Engineer: The target is a thioredoxin-like fold domain-containing protein from Bacteria. Its sequence: MKILVFSKKDISVIEENYLKDFYDTLQRDNYEVVPVDTEEVDGIAKAEIYDIYSTPSVVVTTNDGTFIQGWKGEIPPLSEVKYYLLT
The starting Fv, heavy chain (HC) and light chain (LC): VH: QVQLQQSGPGLVKPSQTLSLTCGISGDSISKNFTRWNWLRQSPSRGLEWLGRTLYQVSWKNDYAVSMKSRITINPDTSRNQFSLQLNSVTPEDTAVYYCARIYFMSEDVYGRGIDVWGRGTLVTVSS VL: QSVLTQPPSASGTPGQRVTISCSGSSSNIRSFLVNWYQQVPGKPPKLLIYYNSYRPSGVSDRFSGSKSGTSASLAISGLQSEDEADYYCEAFDISRPGRVFGGGTKLTVL
Nobody has tested binding here; the structures and the effects of every change are computed by a structure prediction model. Take F33N in HC first, counting straight along the chain. What does Phe33 do in the template?

Analyst: HC Phe33 sits in CDR-H1 and packs on target Ile49, Gly65 and Thr66. With F33N, complex formation is predicted to be strongly disfavoured, so the template stays. The model no longer places the complex with confidence, leaving no new contacts to read. A likely reason is that a small polar side chain gives up the nonpolar surface Phe33 offers.

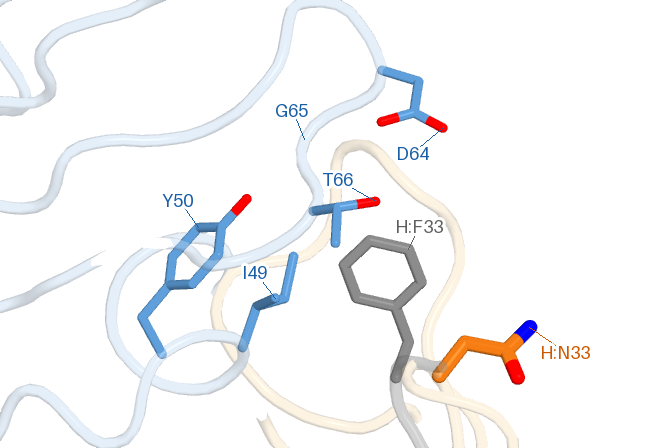
HC F33N, with the variant laid onto the template's pose: old side chain gray, new one orange, and target Ile49, Tyr50, Asp64, Gly65 and Thr66 blue. These views use one predicted model apiece and draw its polar contacts as dashes; a bond that most other predictions lack is treated as absent in the text.

Engineer: Next, R35K/F104H in HC with F92A in LC. Is that a favourable set of changes?

Analyst: In the template, HC Arg35 (CDR-H1) hydrogen-bonds to the backbone of target Ile49 and forms a salt bridge with target Asp51. HC Phe104 (CDR-H3) packs on target Glu48 and Ile49, and LC Phe92 (CDR-L3) packs on target Tyr53. The prediction is no, very unfavourable, and the template stays. The pose is lost, and with three changes made together, none can be singled out.

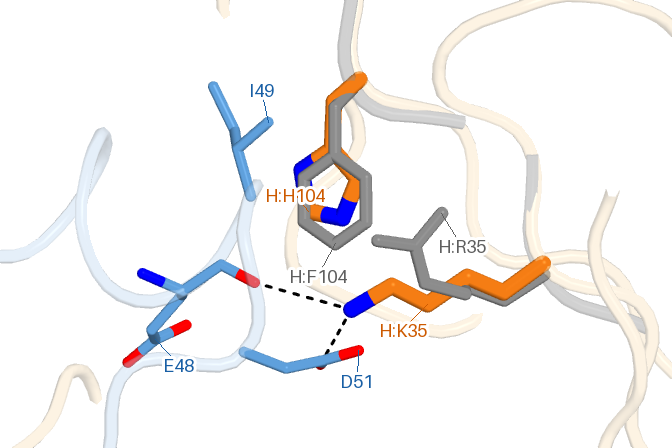
HC R35K and F104H, with target Glu48, Ile49 and Asp51.

Engineer: K60G in HC, on its own. Is it an upgrade?

Analyst: HC Lys60 is in CDR-H2, where it only grazes target Phe67. The model calls it a downgrade, and a large one, so the template is kept. No reliable arrangement of the complex comes back. Such a slight contact doesn't explain so large a predicted loss.

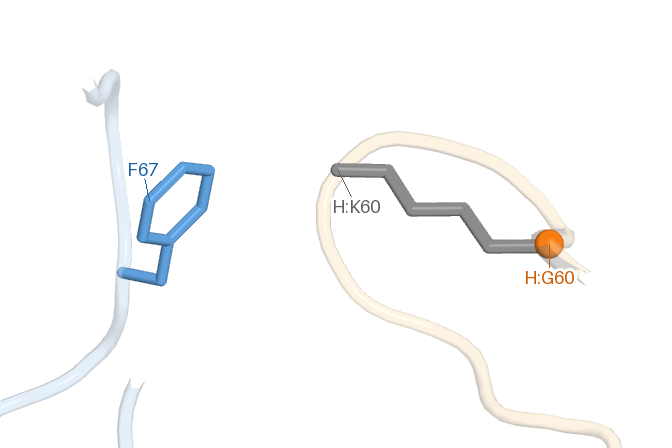
HC K60G, with target Phe67.

Engineer: Then T34V/F104H/D108K, all in HC. What does that do to the interaction?

Analyst: HC Phe104 is the one with a clear role, packing on target Glu48 and Ile49. HC Thr34 (CDR-H1) and HC Asp108 (CDR-H3) have no lasting contact with the target. The variant is predicted to loosen the interaction severely, and the template stands. The model can't settle on a pose, and the contacts don't say which change is to blame.

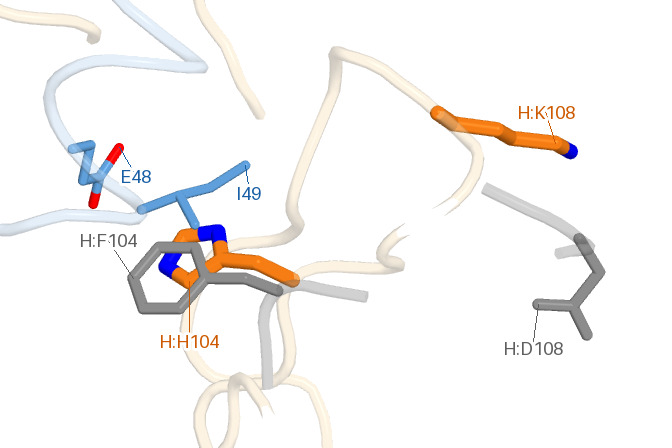
HC F104H and D108K, with target Glu48 and Ile49.

Engineer: R35K/F104H again in HC, this time with S106P and with LC Phe92 left alone.

Analyst: HC Arg35 and Phe104 have the roles already described, and HC Ser106, in CDR-H3, has no steady contact. Complex formation is predicted to be favoured over the template, so all three changes are carried forward. HC Lys35 keeps the salt bridge with target Asp51 and now hydrogen-bonds to the backbone of target Glu48 instead of Ile49. HC His104 still packs on Ile49, and HC Pro106 joins it there. The extra nonpolar contact from proline may help, but no variant isolates it.

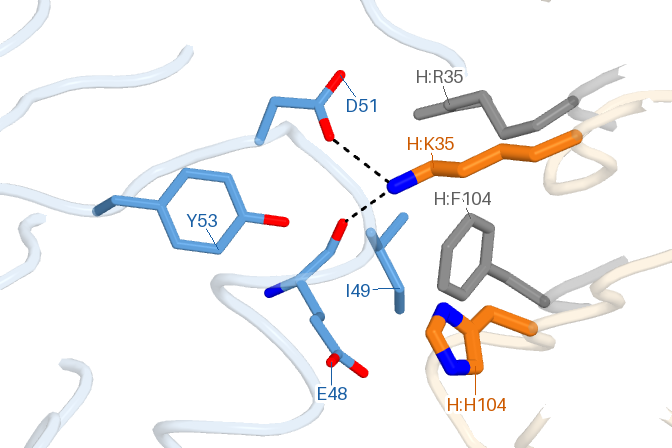
HC R35K and F104H, with target Glu48, Ile49, Asp51 and Tyr53.

Engineer: On that new template, F92A alone in LC. Favourable?

Analyst: LC Phe92 still packs on target Tyr53. The predicted answer is no, unfavourable, and the change is dropped. LC Ala92 makes only a passing contact with Tyr53, although the backbone of LC Leu33 gains a hydrogen bond to target Glu48. Alanine probably has too little side chain to replace the aromatic contact.

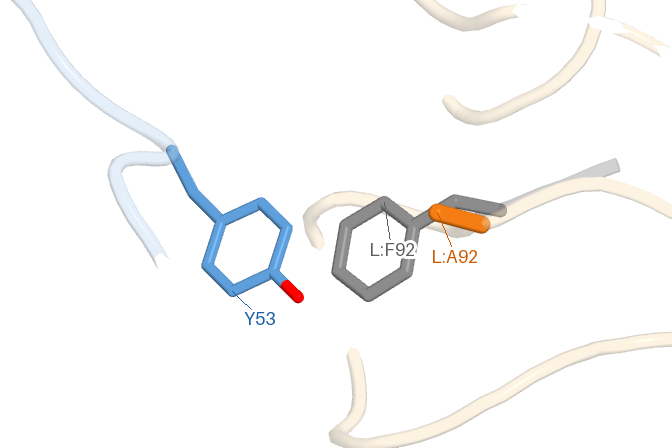
LC F92A, with target Tyr53.

Engineer: K60G in HC returns, joined by L33Y/Y51N in LC. An upgrade?

Analyst: HC Lys60 again just grazes target Phe67. LC Leu33 (CDR-L1) packs on target Val41, Ile44 and Ala45, and LC Tyr51 (CDR-L2) packs on Ala45. The variant is predicted to be a steep downgrade, and the template remains. No trustworthy pose is left to compare. Both light-chain changes add polarity against a nonpolar patch, which may contribute, but their separate effects are unknown.

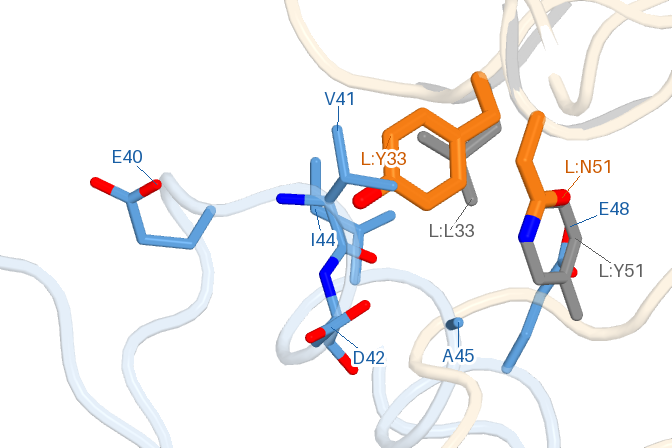
LC L33Y and Y51N, with the variant laid onto the template's pose and target Glu40, Val41, Asp42, Ile44, Ala45 and Glu48 drawn.

Engineer: What about F33I/L54V in HC with R99Y in LC?

Analyst: HC Phe33 now packs on target Gly65 and Thr66, HC Leu54 (CDR-H2) has no steady contact, and LC Arg99 (CDR-L3) forms a salt bridge with target Glu48. The variant is predicted to loosen the interaction, so it isn't adopted. HC Ile33 shifts to target Tyr50, HC Pro106 leaves Ile49, and LC Tyr99 just brushes Tyr53. HC Asn32 exchanges its hydrogen bond to Thr66 for one to the backbone of Phe67, HC Lys35 bonds to the backbone of Ile49, and HC Tyr110 gains a hydrogen bond to Asp42. One plausible cost is the salt bridge, since tyrosine lacks arginine's positive charge.

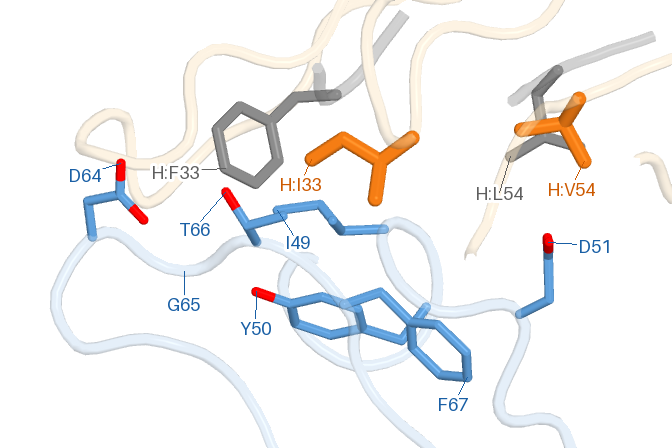
HC F33I and L54V, with target Ile49, Tyr50, Asp51, Asp64, Gly65, Thr66 and Phe67.

Engineer: K35W/P106W in HC with L33M in LC?

Analyst: HC Lys35 holds the salt bridge with target Asp51 and the hydrogen bond to the backbone of Glu48. HC Pro106 packs on Ile49, and LC Leu33 on Val41, Ile44 and Ala45. Complex formation is predicted to be strongly disfavoured, and the template stays. The model finds no dependable pose. Tryptophan can't supply the charge of HC Lys35, which may be part of the problem, though the three changes aren't separated.

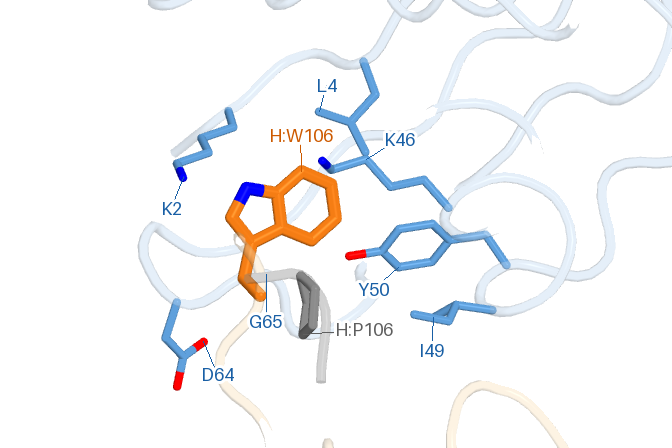
HC P106W, with target Lys2, Leu4, Lys46, Ile49, Tyr50, Asp64 and Gly65.

Engineer: F33V/R52Y/E107V, all in HC. Favourable?

Analyst: HC Phe33 packs on target Gly65 and Thr66. HC Arg52 (CDR-H2) forms a salt bridge with Asp51, and HC Glu107 (CDR-H3) comes only marginally near Lys46. The prediction is very unfavourable, so nothing is carried over. The complex can't be placed reliably. Tyrosine at HC 52 has no positive charge to pair with Asp51, one possible factor among three.

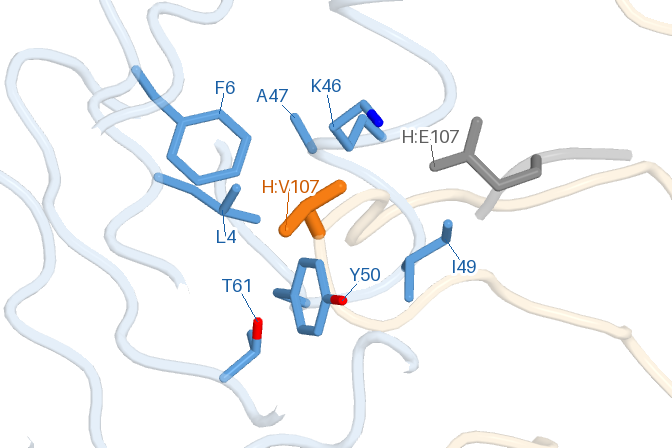
HC E107V, with the variant laid onto the template's pose and target Leu4, Phe6, Lys46, Ala47, Ile49, Tyr50 and Thr61 drawn.

Engineer: Is N32F/L54R/H104F in HC an upgrade?

Analyst: HC Asn32 (CDR-H1) packs on target Thr66 and hydrogen-bonds to it. HC Leu54 has no steady contact, and HC His104 packs on Ile49. The model predicts a marked downgrade, and the template holds. The interface isn't resolved. Phenylalanine's side chain can't replace asparagine's polar contact, which may matter, but the blame can't be divided.

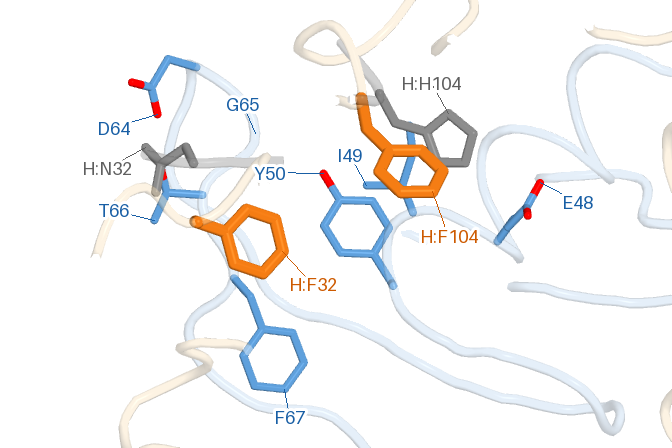
HC N32F and H104F, with target Glu48, Ile49, Tyr50, Asp64, Gly65, Thr66 and Phe67.

Engineer: A single change in LC: S31H.

Analyst: LC Ser31, in CDR-L1, has only a fleeting contact with target Ile44. The change is predicted to loosen the interaction, and it is set aside. LC His31 touches Ile44 no more than serine does. Around it, LC Leu33 loses Val41 while LC Tyr51 picks it up, and HC Pro106 packs on Gly65. These shifts don't clearly explain the result.

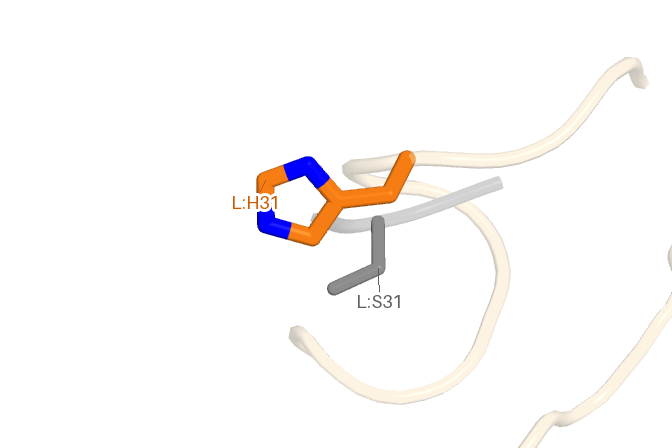
LC S31H, with no target residue close enough to be drawn.

Engineer: Y51M, also alone in LC?

Analyst: LC Tyr51 packs on target Ala45. Complex formation is predicted to be favoured, so LC Met51 joins the template. It keeps the contact with Ala45, and HC Arg112 now packs there too. Methionine's nonpolar side chain probably suits this small nonpolar residue.

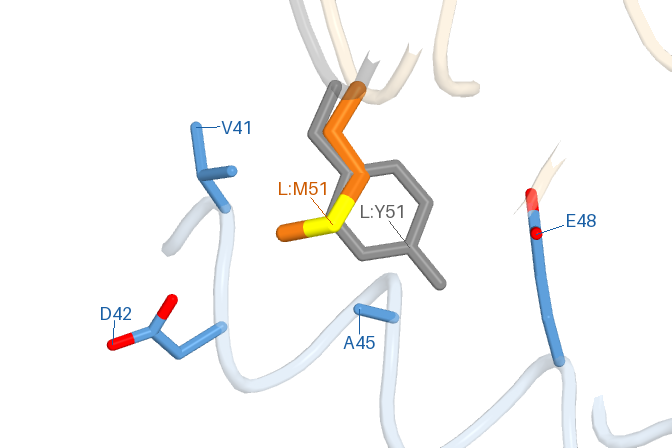
LC Y51M, with target Val41, Asp42, Ala45 and Glu48.

Engineer: With that template, F33N in HC once more, by itself. Favourable now?

Analyst: HC Phe33 packs on target Gly65 and Thr66. The prediction is again unfavourable, and HC Phe33 stays. This time there is a pose to read: HC Asn33 packs on Ile49 instead, HC Asn32 packs on Thr66, and HC Arg112 loses Ala45. As before, the smaller, polar side chain likely offers less nonpolar surface than phenylalanine.

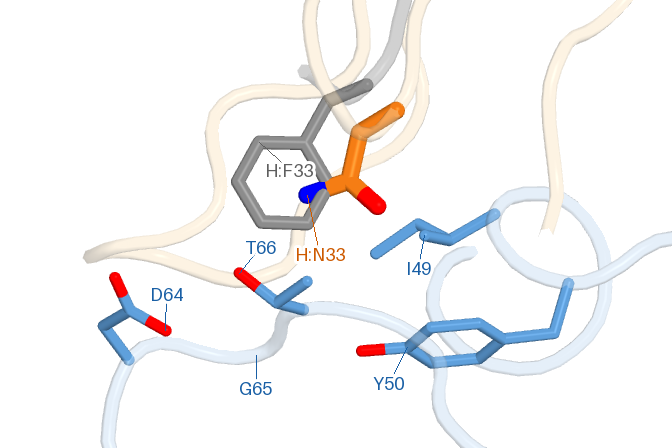
HC F33N, with target Ile49, Tyr50, Asp64, Gly65 and Thr66.

Engineer: K35T/Q56F in HC with F92W in LC. An upgrade?

Analyst: HC Lys35 has its salt bridge with target Asp51 and its hydrogen bond to the backbone of Glu48. HC Gln56 (CDR-H2) packs on Phe67, and LC Phe92 on Tyr53. It is predicted to be a severe downgrade, and the template is unchanged. No clear pose emerges. Threonine removes the positive charge facing Asp51, a likely contributor, but the other two changes may matter as well.

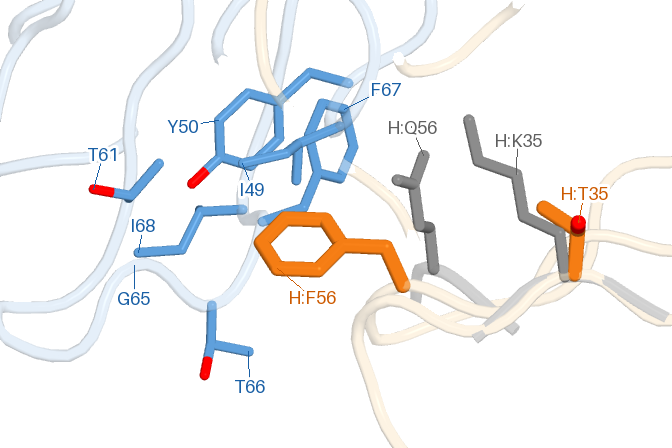
HC Q56F and K35T, with the variant laid onto the template's pose and target Ile49, Tyr50, Thr61, Gly65, Thr66, Phe67 and Ile68 drawn.

Engineer: K35R/H104F in HC puts back two starting residues. Add F92G in LC, and what happens?

Analyst: HC Lys35 and LC Phe92 are as just described, and HC His104 packs on target Ile49. The variant is predicted to loosen the interaction drastically, so the template is retained. The modelled complex is too uncertain to read. Glycine has no side chain to pack on Tyr53, which may contribute, though the reversions came along with it.

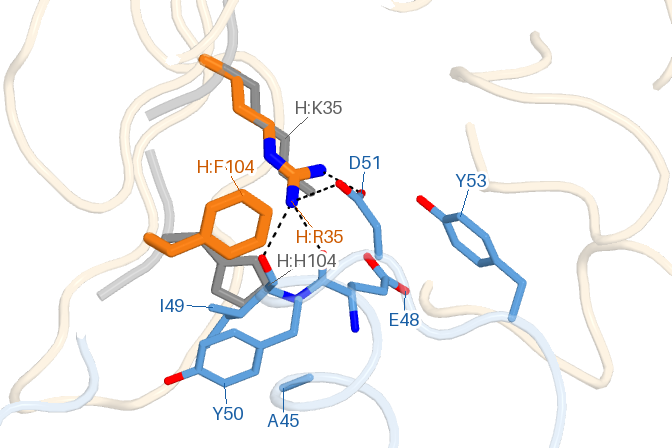
HC K35R and H104F, with target Ala45, Glu48, Ile49, Tyr50, Asp51 and Tyr53.

Engineer: E107D/D108K in HC with I94S in LC?

Analyst: HC Glu107 and Asp108 have no steady contact in this template, while LC Ile94 (CDR-L3) packs on target Tyr53. Complex formation is predicted to be favoured, and all three changes are carried forward. LC Ser94 gives up Tyr53, and neither new heavy-chain residue gains a lasting contact. LC Arg99, however, forms a salt bridge with Glu48 that the previous template lacked. That charge pairing may help, but which change brings it about is unclear.

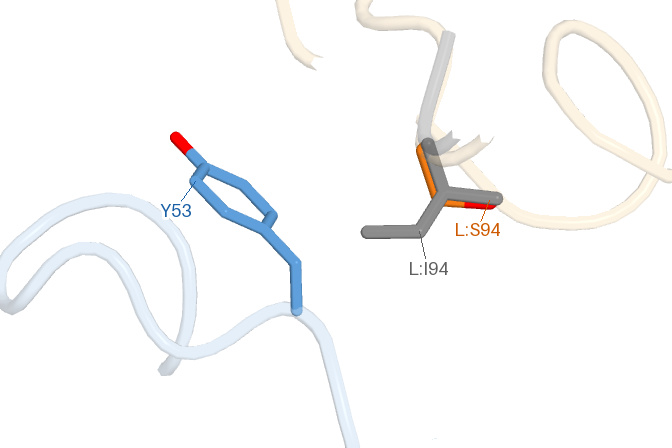
LC I94S, with target Tyr53.

Engineer: F33N/I102L in HC with S95N in LC. Is this favourable?

Analyst: HC Phe33 packs on target Gly65 and Thr66, while HC Ile102 (CDR-H3) and LC Ser95 (CDR-L3) have no steady contact. The model's answer is no, very unfavourable, and the template stays. HC Asn33 packs on Ile49, and HC Lys35 gains a hydrogen bond to Tyr53, but HC Asn32 loses its bond to Thr66. HC Asp62 also moves away from the like charge of Asp51. Losing phenylalanine's nonpolar surface is again a plausible cause, with two other changes alongside.

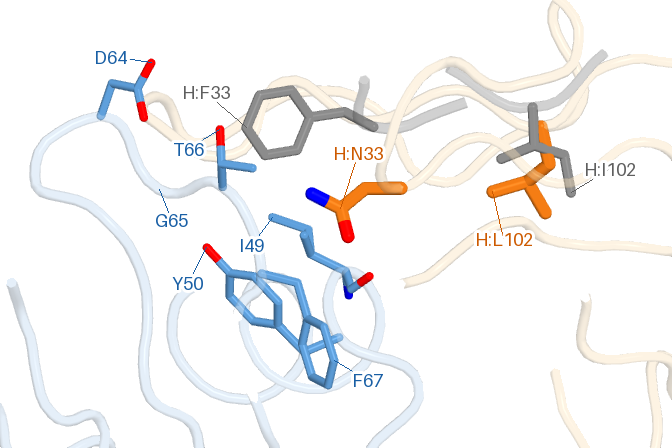
HC F33N and I102L, with target Ile49, Tyr50, Asp64, Gly65, Thr66 and Phe67.

Engineer: So which design ends up best overall?

Analyst: The template from the E107D/D108K/I94S variant. Relative to the start it carries R35K/F104H/S106P/E107D/D108K in HC and Y51M/I94S in LC, and it is predicted to be far better, with a confident interface.
The final HC and LC: VH: QVQLQQSGPGLVKPSQTLSLTCGISGDSISKNFTKWNWLRQSPSRGLEWLGRTLYQVSWKNDYAVSMKSRITINPDTSRNQFSLQLNSVTPEDTAVYYCARIYHMPDKVYGRGIDVWGRGTLVTVSS VL: QSVLTQPPSASGTPGQRVTISCSGSSSNIRSFLVNWYQQVPGKPPKLLIYMNSYRPSGVSDRFSGSKSGTSASLAISGLQSEDEADYYCEAFDSSRPGRVFGGGTKLTVL

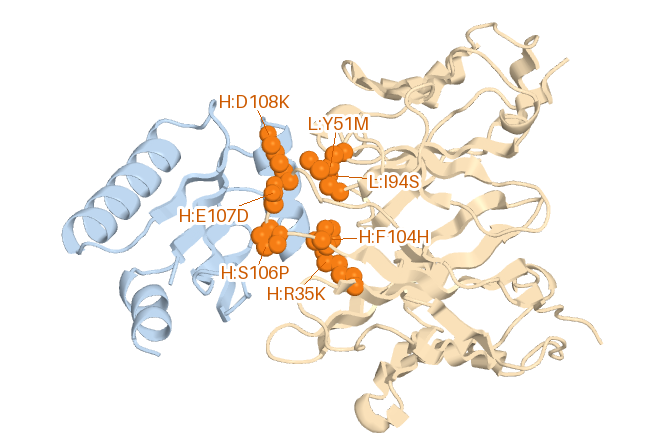
The whole final complex, target pale blue and binder pale orange, with the side chains that differ from the start as orange spheres.

Engineer: What does this target want from a binder?

Analyst: The predictions favor nonpolar packing framed by positive charge.

At HC 33, keep phenylalanine against target Gly65 and Thr66: asparagine alone is predicted to be worse on two templates, and isoleucine and valine appear only in losing combinations. At LC 92, keep phenylalanine against Tyr53: alanine alone is worse, and glycine and tryptophan fare badly in company. LC Leu33 covers Val41, Ile44 and Ala45, and nonpolar methionine at LC 51 is favored beside it.

For charge, HC Lys35 and Arg52 face Asp51, and LC Arg99 faces Glu48. Every variant that removes one of these charges is predicted to be worse, though always with other changes present. HC Asn32 offers a polar contact to Thr66, and HC Gln56 and Val57 pack on Phe67.

HC 104 is less settled. Histidine packs on Glu48 and Ile49 in the final design, but it appears in losing combinations as well as a winning one.

Avoid glycine at HC 60 and histidine at LC 31; each is predicted to hurt on its own, for reasons the contacts don't show. HC Asp62 lies near Asp51 with the same charge, a possible weak spot that no variant tests.